# Mutations in a helical minibinder against a bacterial acyl-CoA thioesterase

The binder covers a patch of a bacterial acyl-CoA thioesterase where strand, helix and loop meet. Strand residues supply a hydrophobic surface of phenylalanine, proline and valine. Beside it lie a helix bearing a tryptophan and acidic side chains, and a loop of mostly small residues with an accessible backbone.

Target sequence: MEFTTIIKVRGFHEDRFGHVNNARYLEFLEEGRWDYLDARGPQGGFPALGVFPVVAHLAISYRRPTSAGDTVHVSTRVAEVSSRKIVMHQTIHQEEAKKLCCEADVTLVLVDAATGRPAVLNADIVSAWPDLAQAGSGPSGHPPSTLLEGEAHGQ

Starting binder sequence: SREEIEELLRELFQLLHKAMTTGDEEAFEKFKKLMEELLSMSGEFNDEDYAYAGALISHARHYERKRRR

The 69-residue binder meets this surface with its first and third helices. All structures and effects described here are computed predictions, and no binding was measured. Each mutant is made from, and compared with, the best design so far, called the working design. Mutations are always in the binder.

## 1. His62Asn

The prediction for His62Asn is greatly impaired binding. In helix 3 of the starting binder, His62 rests against target Trp34 and hydrogen-bonds to target Asp38. The mutant cannot be placed reliably on the target, so its contacts are unknown. Asparagine can also form hydrogen bonds, but it probably lacks the reach and ring surface to serve both partners. His62 stays.

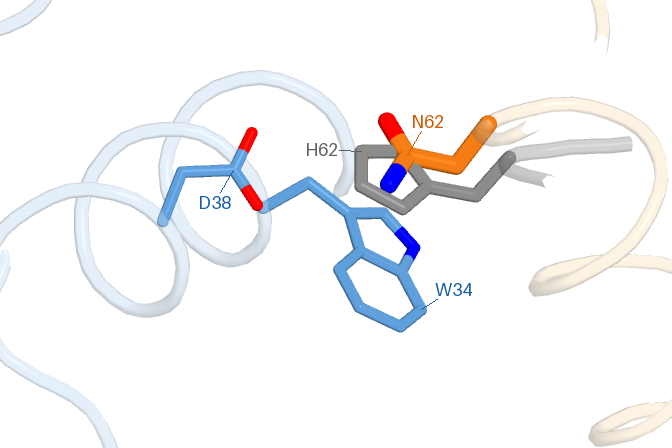
His62Asn beside target Trp34 and Asp38, with the old side chain in gray, the new one in orange and target residues in blue. Only one of the repeated predictions is pictured each time, with dashes for its possible hydrogen bonds; some don't hold up in repeat predictions, and the text doesn't count them.

## 2. Arg10Met and Tyr52Phe

Together, Arg10Met and Tyr52Phe sharply weaken predicted affinity. Binder Arg10, in helix 1, originally lies against target Thr115, while binder Tyr52, in helix 3, covers target Val54 and Val111. The mutations remove a positive charge and a hydroxyl, and no dependable binding arrangement emerges. Either change could be responsible, and neither is kept.

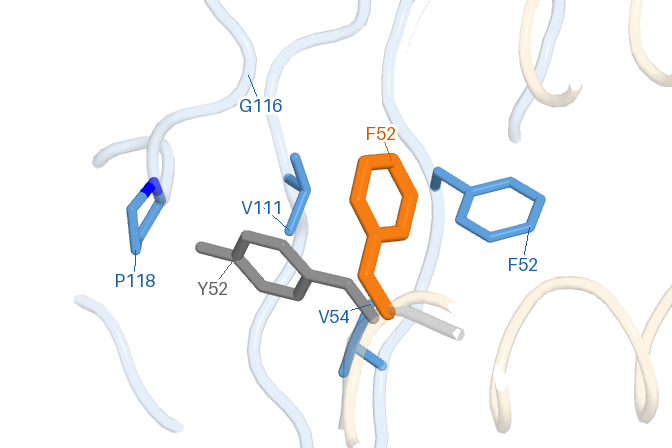
Binder Tyr52Phe among target Phe52, Val54, Val111, Gly116 and Pro118.

## 3. Glu6Leu and Phe13Ala

In short, the computed result for Glu6Leu with Phe13Ala is far worse. Both sit in helix 1, where Glu6 has no lasting target contact and Phe13 nestles against target Phe52, Val111 and Ala113. The mutant's position on the target is uncertain. Removing the ring from this hydrophobic cluster is the likelier cause, although the pair does not isolate it. Both mutations are dropped.

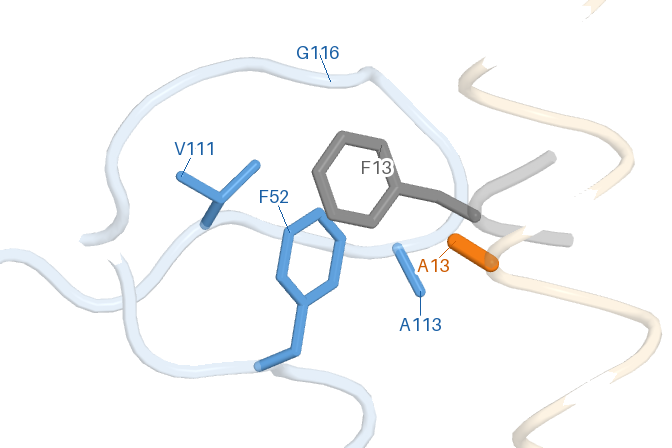
Phe13Ala with target Phe52, Val111, Ala113 and Gly116.

## 4. Arg10Asn and Phe13Arg

When introduced into the binder, Arg10Asn and Phe13Arg impair modelled binding. Asn10 gives up the contact with target Thr115. Arg13 still lies along target Phe52 and Ala113, trades Val111 for Gly116, and hydrogen-bonds to the backbone of Ala113 and Ala114.

Helix 3 gains contacts too, but binder Gln14 and His17 lose their hydrogen bonds to the target backbone, and binder Leu16 leaves target Phe52. Arginine's long side chain seems to replace the ring only in part. The working design is unchanged.

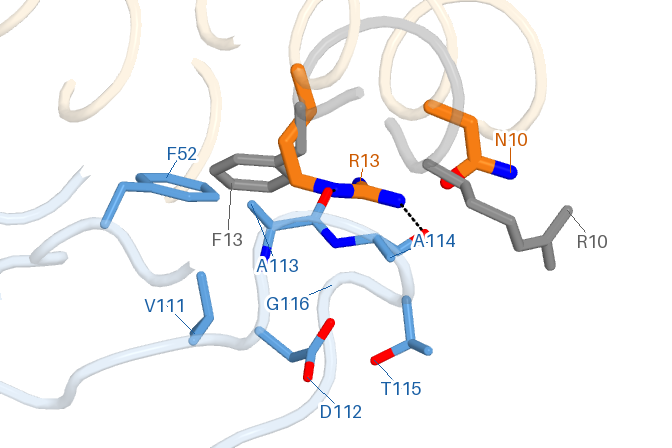
Phe13Arg and Arg10Asn with target Phe52 and the stretch from Val111 to Gly116.

## 5. Met20Ala

The Met20Ala mutant is predicted to be a much weaker binder than the working design. Met20, in helix 1, reaches target Pro47 and Phe52, whereas alanine here holds neither. Helix 3 picks up contacts, but binder Arg10 leaves target Thr115, Phe13 leaves target Val111, and Gln14 loses its hydrogen bond to target Ala114. In this setting, the shorter side chain appears to unsettle helix 1, and the mutation is set aside.

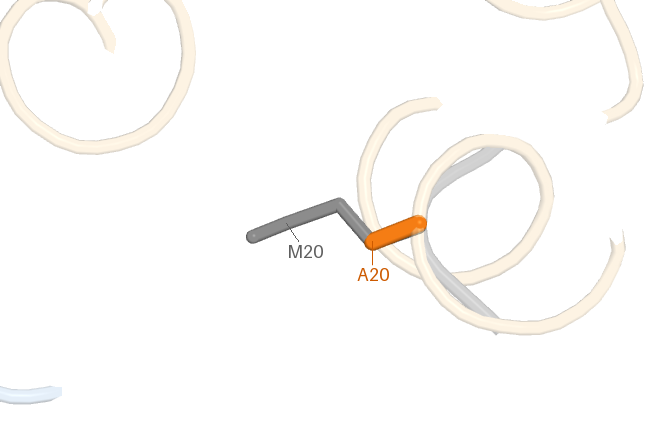
Met20Ala, with the old binder laid onto the new pose and no target residue near enough to draw.

## 6. His17Thr and Ala51Val

With His17Thr and Ala51Val present, the binder's hold is expected to loosen greatly. In helix 1, Thr17 keeps the histidine's packing against target Pro47 and Phe52 but loses Ala113 and the hydrogen bond to the Pro47 backbone. In helix 3, Val51 settles against target Val54, which alanine only grazes.

Binder Phe13 also parts from target Val111 and Ala113, and binder Gln14 loses its bond to target Ala114. These losses in helix 1 suggest His17Thr as the main cause. Neither mutation is retained.

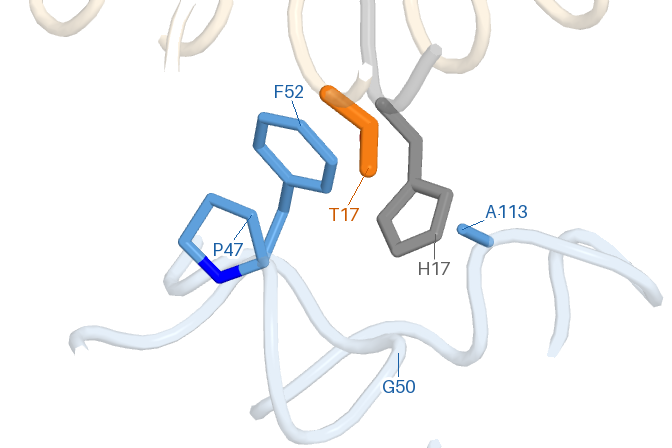
His17Thr with target Pro47, Gly50, Phe52 and Ala113.

## 7. Phe13Tyr

The prediction for Phe13Tyr is severely impaired binding. The ring still meets target Phe52 and Ala113, but it leaves Val111, and the tyrosine hydrogen-bonds to the backbone of target Val51. The binder shifts, gaining contacts through helix 3 while losing some made by its Arg10, Gln14 and Leu16. Accommodating a hydroxyl in this hydrophobic site plausibly pulls helix 1 out of place. Phe13 stays.

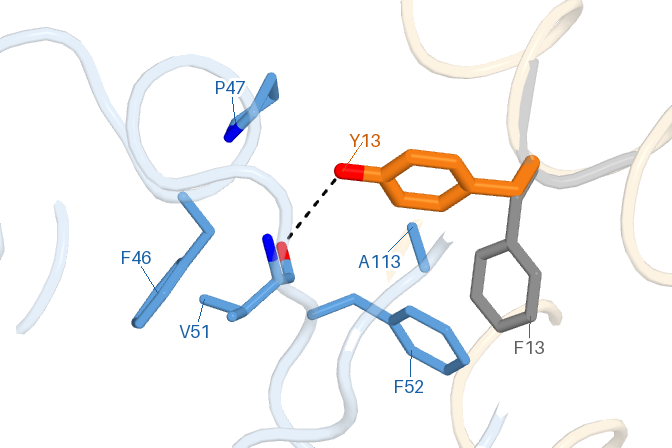
Phe13Tyr with target Phe46, Pro47, Val51, Phe52 and Ala113, the old binder laid onto the new pose.

## 8. Tyr52Leu and Lys66Leu

Tyr52Leu and Lys66Leu, both in helix 3, improve predicted affinity. Leu52 keeps the contact with target Val54 but not Val111. Leu66 only brushes target Asp38, with which the lysine forms a salt bridge. These reduced contacts do not explain the gain, and neither mutation can be credited alone. Both enter the working design.

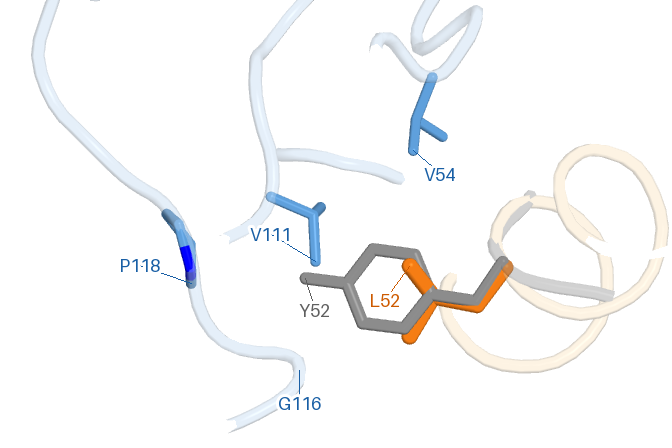
Tyr52Leu with target Val54, Val111, Gly116 and Pro118.

## 9. Ala51Met and Ser58Thr

In a word, the computed result for Ala51Met with Ser58Thr is worse. Met51 reaches beyond alanine to lie against target Val54 and Ala56. Further along helix 3, Thr58 fails to keep the serine's hydrogen bonds to target Glu30 and Trp34.

The binder shifts, and although helix 1 gains contacts, binder Leu52 leaves target Val54 and binder His62 loses its bond to target Asp38. Added bulk at either position may displace helix 3. The pair is discarded.

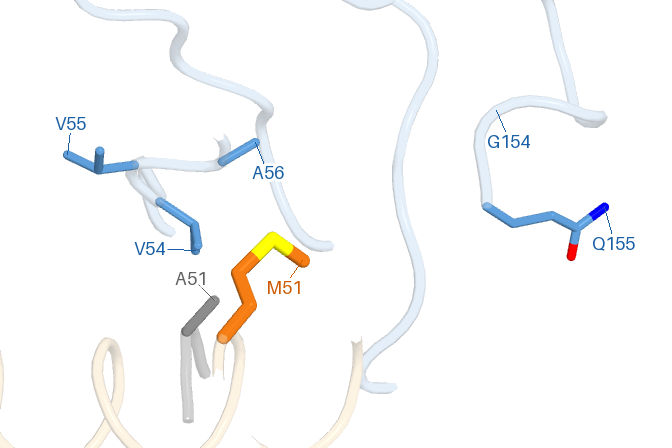
Ala51Met with target Val54, Val55, Ala56, Gly154 and Gln155.

## 10. Gln14Trp and Ser58Trp

Introducing Gln14Trp and Ser58Trp strongly impairs modelled binding. In helix 1, Gln14 touches target Ala114 and hydrogen-bonds to its backbone, while Trp14 instead makes a backbone-to-backbone bond with target Ala113. Trp58 still bonds to target Glu30 but merely leans on Trp34.

The binder moves, separating its Met20 from target Pro47, its Leu52 from target Val54 and its His62 from target Trp34. One or both indole rings are probably too large for the original fit, and neither is kept.

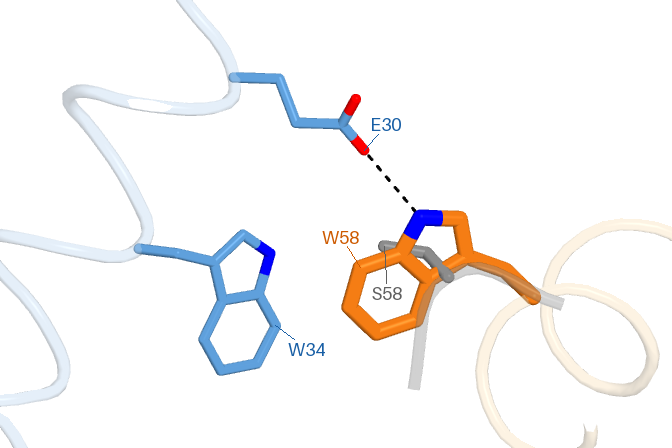
Ser58Trp with target Glu30 and Trp34.

## 11. Leu12Ala and His17Phe

The mutant carrying Leu12Ala and His17Phe is predicted to bind much more weakly than the working design. Position 12, in helix 1, has no stable target contact before or after. Phe17 retains the histidine's neighbours, target Pro47, Phe52 and Ala113, and adds Gly50, but its ring cannot hydrogen-bond to the Pro47 backbone.

Binder Arg10, Phe13 and Gln14 also lose packing, although binder Leu52 gains target Val111. The missing hydrogen bond may matter, or Leu12 may support the binder's own fold. Both mutations are dropped.

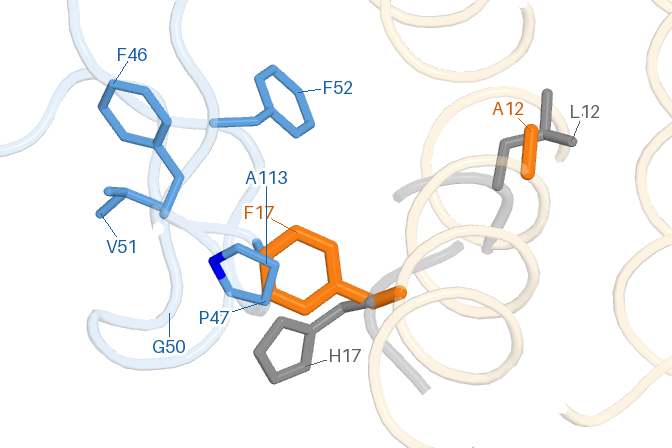
His17Phe and Leu12Ala with target Phe46, Pro47, Gly50, Val51, Phe52 and Ala113.

## 12. His59Asn

With His59Asn in place, the binder's hold is expected to tighten. Like the histidine, Asn59 in helix 3 sits against target Trp34, Phe52 and Pro53 and hydrogen-bonds to the Pro53 backbone. The unchanged contacts leave the gain unexplained, though the smaller amide may make the same bond with less crowding. His59Asn joins Tyr52Leu and Lys66Leu in the working design.

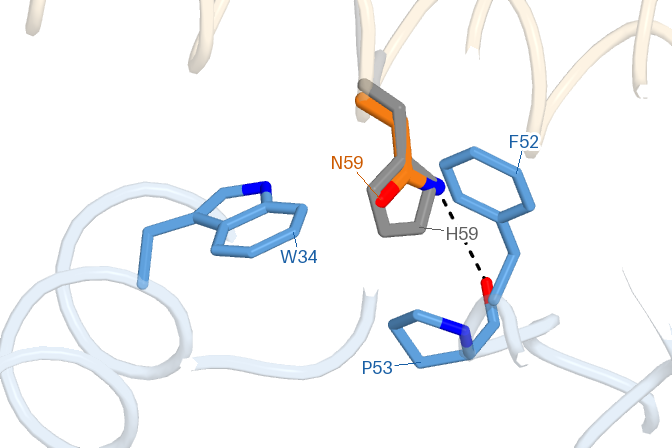
His59Asn with target Trp34, Phe52 and Pro53.

## 13. Leu16Glu and Ser58Asn

For Leu16Glu with Ser58Asn, the prediction is a large loss of binding. In the working design, Leu16 of helix 1 lies against target Phe52, and Ser58 bonds to target Glu30 and Trp34. The mutant yields no trustworthy complex. A carboxylate beside a hydrophobic ring is likely to be costly, and asparagine may not fit the serine's space, but these effects cannot be separated. Neither mutation goes forward.

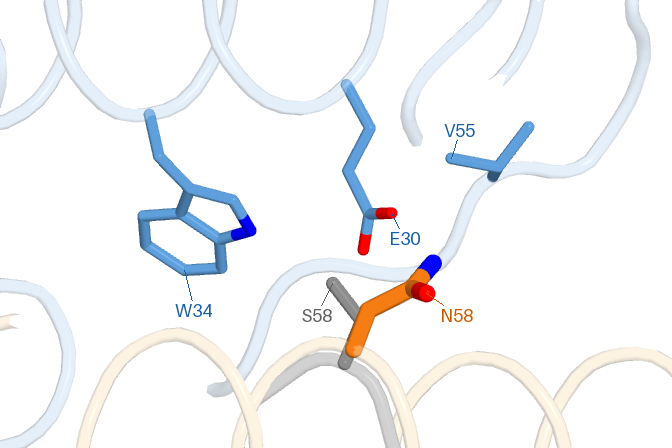
Ser58Asn with target Glu30, Trp34 and Val55.

## 14. Arg10Glu

Arg10Glu greatly weakens predicted affinity. The arginine's contact with target Thr115 gives way to a salt bridge between Glu10 and target Arg117, and the binder adopts a different pose. The reversed charge may draw it toward Arg117 at the expense of the wider interface, so an attractive new pair need not mean a better fit. Arg10 stays.

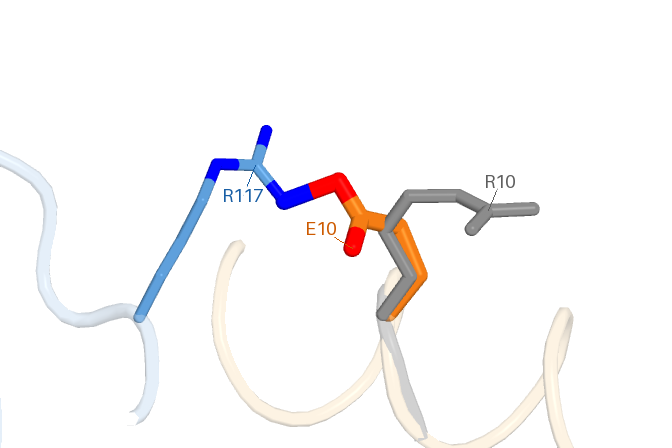
Arg10Glu with target Arg117, the old binder laid onto the new pose.

## 15. Ala51Val and Arg65Asn

In a word, the computed effect of Ala51Val with Arg65Asn is neutral, or nearly so. Val51, like alanine, only skims target Val54 and Val55, and position 65, late in helix 3, has no persistent target contact in either form. This tolerance of valine supports the inference that His17Thr drives the loss in mutant 6. The working design remains as it is.

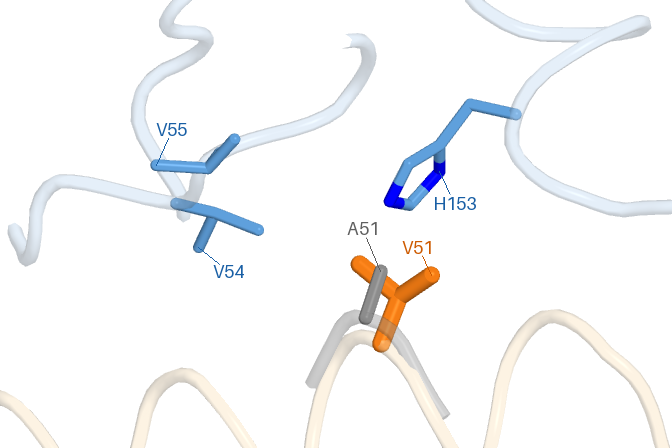
Ala51Val with target Val54, Val55 and His153.

## 16. Met20Ala and Ala51Ile

When introduced together, Met20Ala and Ala51Ile improve modelled binding. Ala20 loses the methionine's contact with target Phe52 but this time stays against Pro47. Ile51 lightly touches target Val54 and Val55, as alanine does, and also Ala56. Elsewhere, binder Glu48 gains a salt bridge with target Arg117.

Met20Ala alone is strongly unfavorable in mutant 5, so its effect appears to depend on context. Ile51, the mutations adopted since then, or both may make the difference. The pair is carried into the working design.

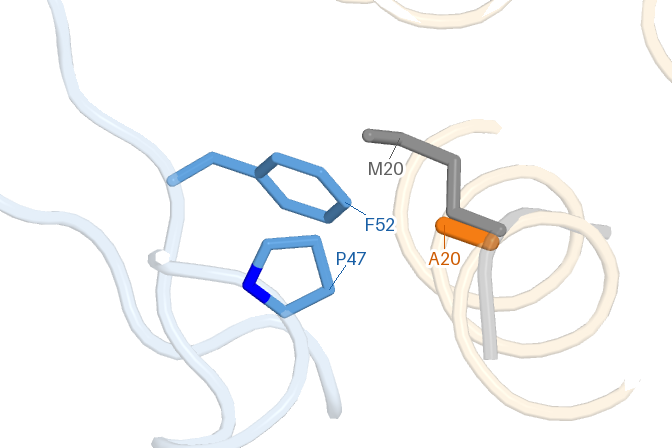
Met20Ala with target Pro47 and Phe52.

## 17. Lys30Glu and Tyr50Gln

The mutant with Lys30Glu and Tyr50Gln is predicted to bind about as well as the working design. Binder positions 30, in helix 2, and 50, in helix 3, make no sustained target contact before or after. Salt bridges from binder Glu48 to target Arg117 and from binder Arg65 to target Asp38 disappear, which suggests that they contribute little. The mutations are not adopted.

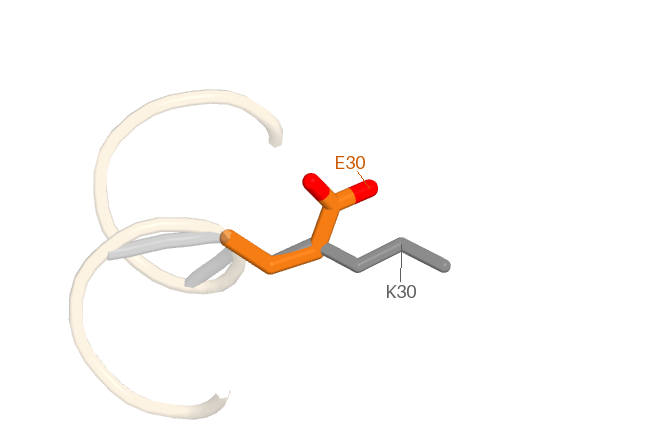
Binder Lys30Glu, with no target residue near enough to draw.

## 18. Arg10Glu and Glu29Gln

With Arg10Glu and Glu29Gln present, the binder's hold is expected to loosen markedly. Position 29, in helix 2, does not steadily engage the target in either form. Position 10 again trades target Thr115 for a salt bridge with target Arg117, and the binder docks differently. The resemblance to mutant 14 suggests that Arg10Glu is enough to explain the loss. Both mutations are rejected.

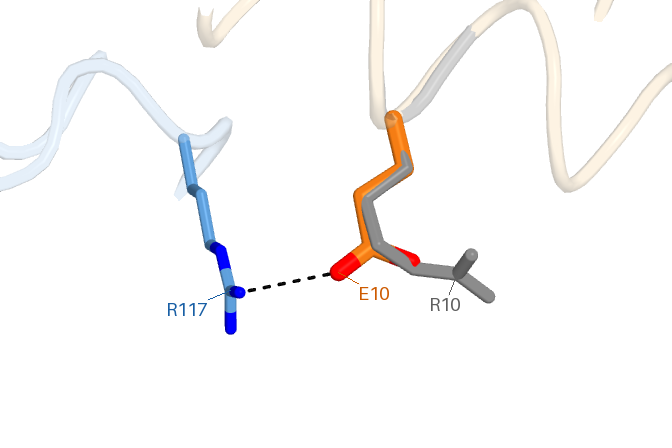
Arg10Glu beside target Arg117, with the old binder superimposed on the new pose.

## 19. Arg10Glu and Thr22Gln

The prediction for Arg10Glu with Thr22Gln is heavily impaired binding. In the working design, Arg10 meets target Thr115, while Thr22, also in helix 1, has no regular target partner. The mutant has no reliable placement from which to read new contacts. Arg10Glu is the probable cause given its effect alone, though Thr22Gln may contribute. Neither is kept.

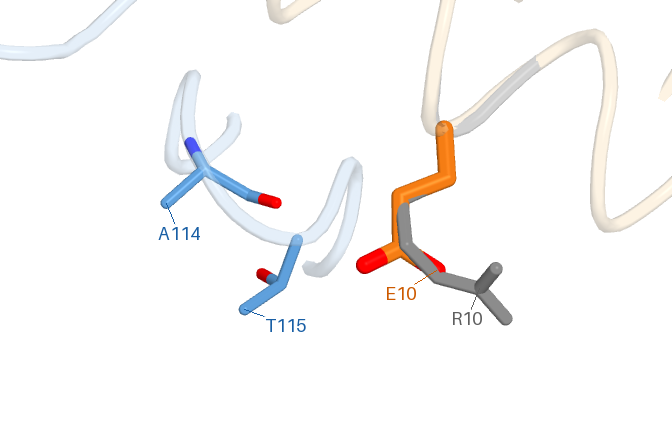
Arg10Glu with target Ala114 and Thr115, the mutant laid onto the earlier design's pose.

## The final design

The best design overall is mutant 16, which carries Met20Ala, Ala51Ile, Tyr52Leu, His59Asn and Lys66Leu. It is predicted to bind far better than the starting binder, and its interface is modelled with confidence.

Final sequence: SREEIEELLRELFQLLHKAATTGDEEAFEKFKKLMEELLSMSGEFNDEDYILAGALISNARHYERLRRR

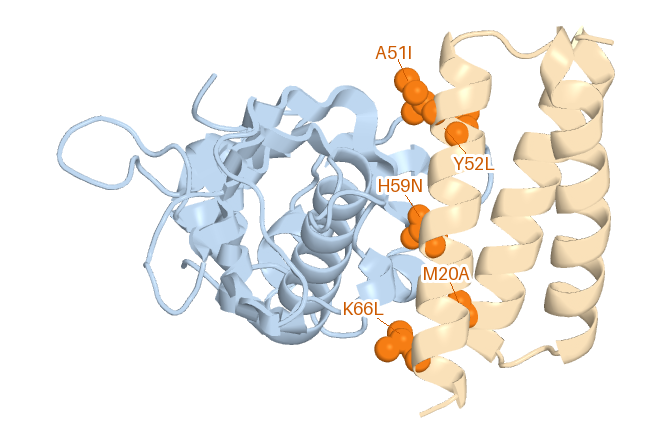
The final complex, with the target in pale blue, the binder in pale orange and side chains that differ from the start as orange spheres.

## What this target wants from a binder

On helix 1, the predictions favor hydrophobic cover for target Phe52, bordered by hydrogen bonds to the target backbone. Binder Phe13 and Leu16 provide the cover, while Gln14 bonds to the target's Ala113–Ala114 loop segment and His17 to target Pro47. Binder Arg10 rests on target Thr115, and binder Ala20 and Thr21 on target Pro47. Alanine at position 20 is supported only alongside the other final mutations.

On helix 3, they favor compact polar residues around target Trp34: Ser58 bonding to target Glu30 and Trp34, Asn59 to the backbone of target Pro53, and His62 to target Asp38. Histidine and asparagine are not interchangeable, since the same swap helps at position 59 and hurts greatly at 62. Aliphatic binder residues Ile51, Leu52 and Ala55 suit the surface around target Val54, although their separate contributions are unresolved. The peripheral salt bridges of binder Glu48, Arg65 and the original Lys66 appear dispensable.

The clearest things to avoid are glutamate at binder position 10, tyrosine at 13 and asparagine at 62. Paired mutations also argue, less directly, against alanine or arginine at 13, a charge at 16, replacing His17 and enlarging Ser58. Overall, the predictions favor keeping both helices seated over gaining a local contact that moves the binder.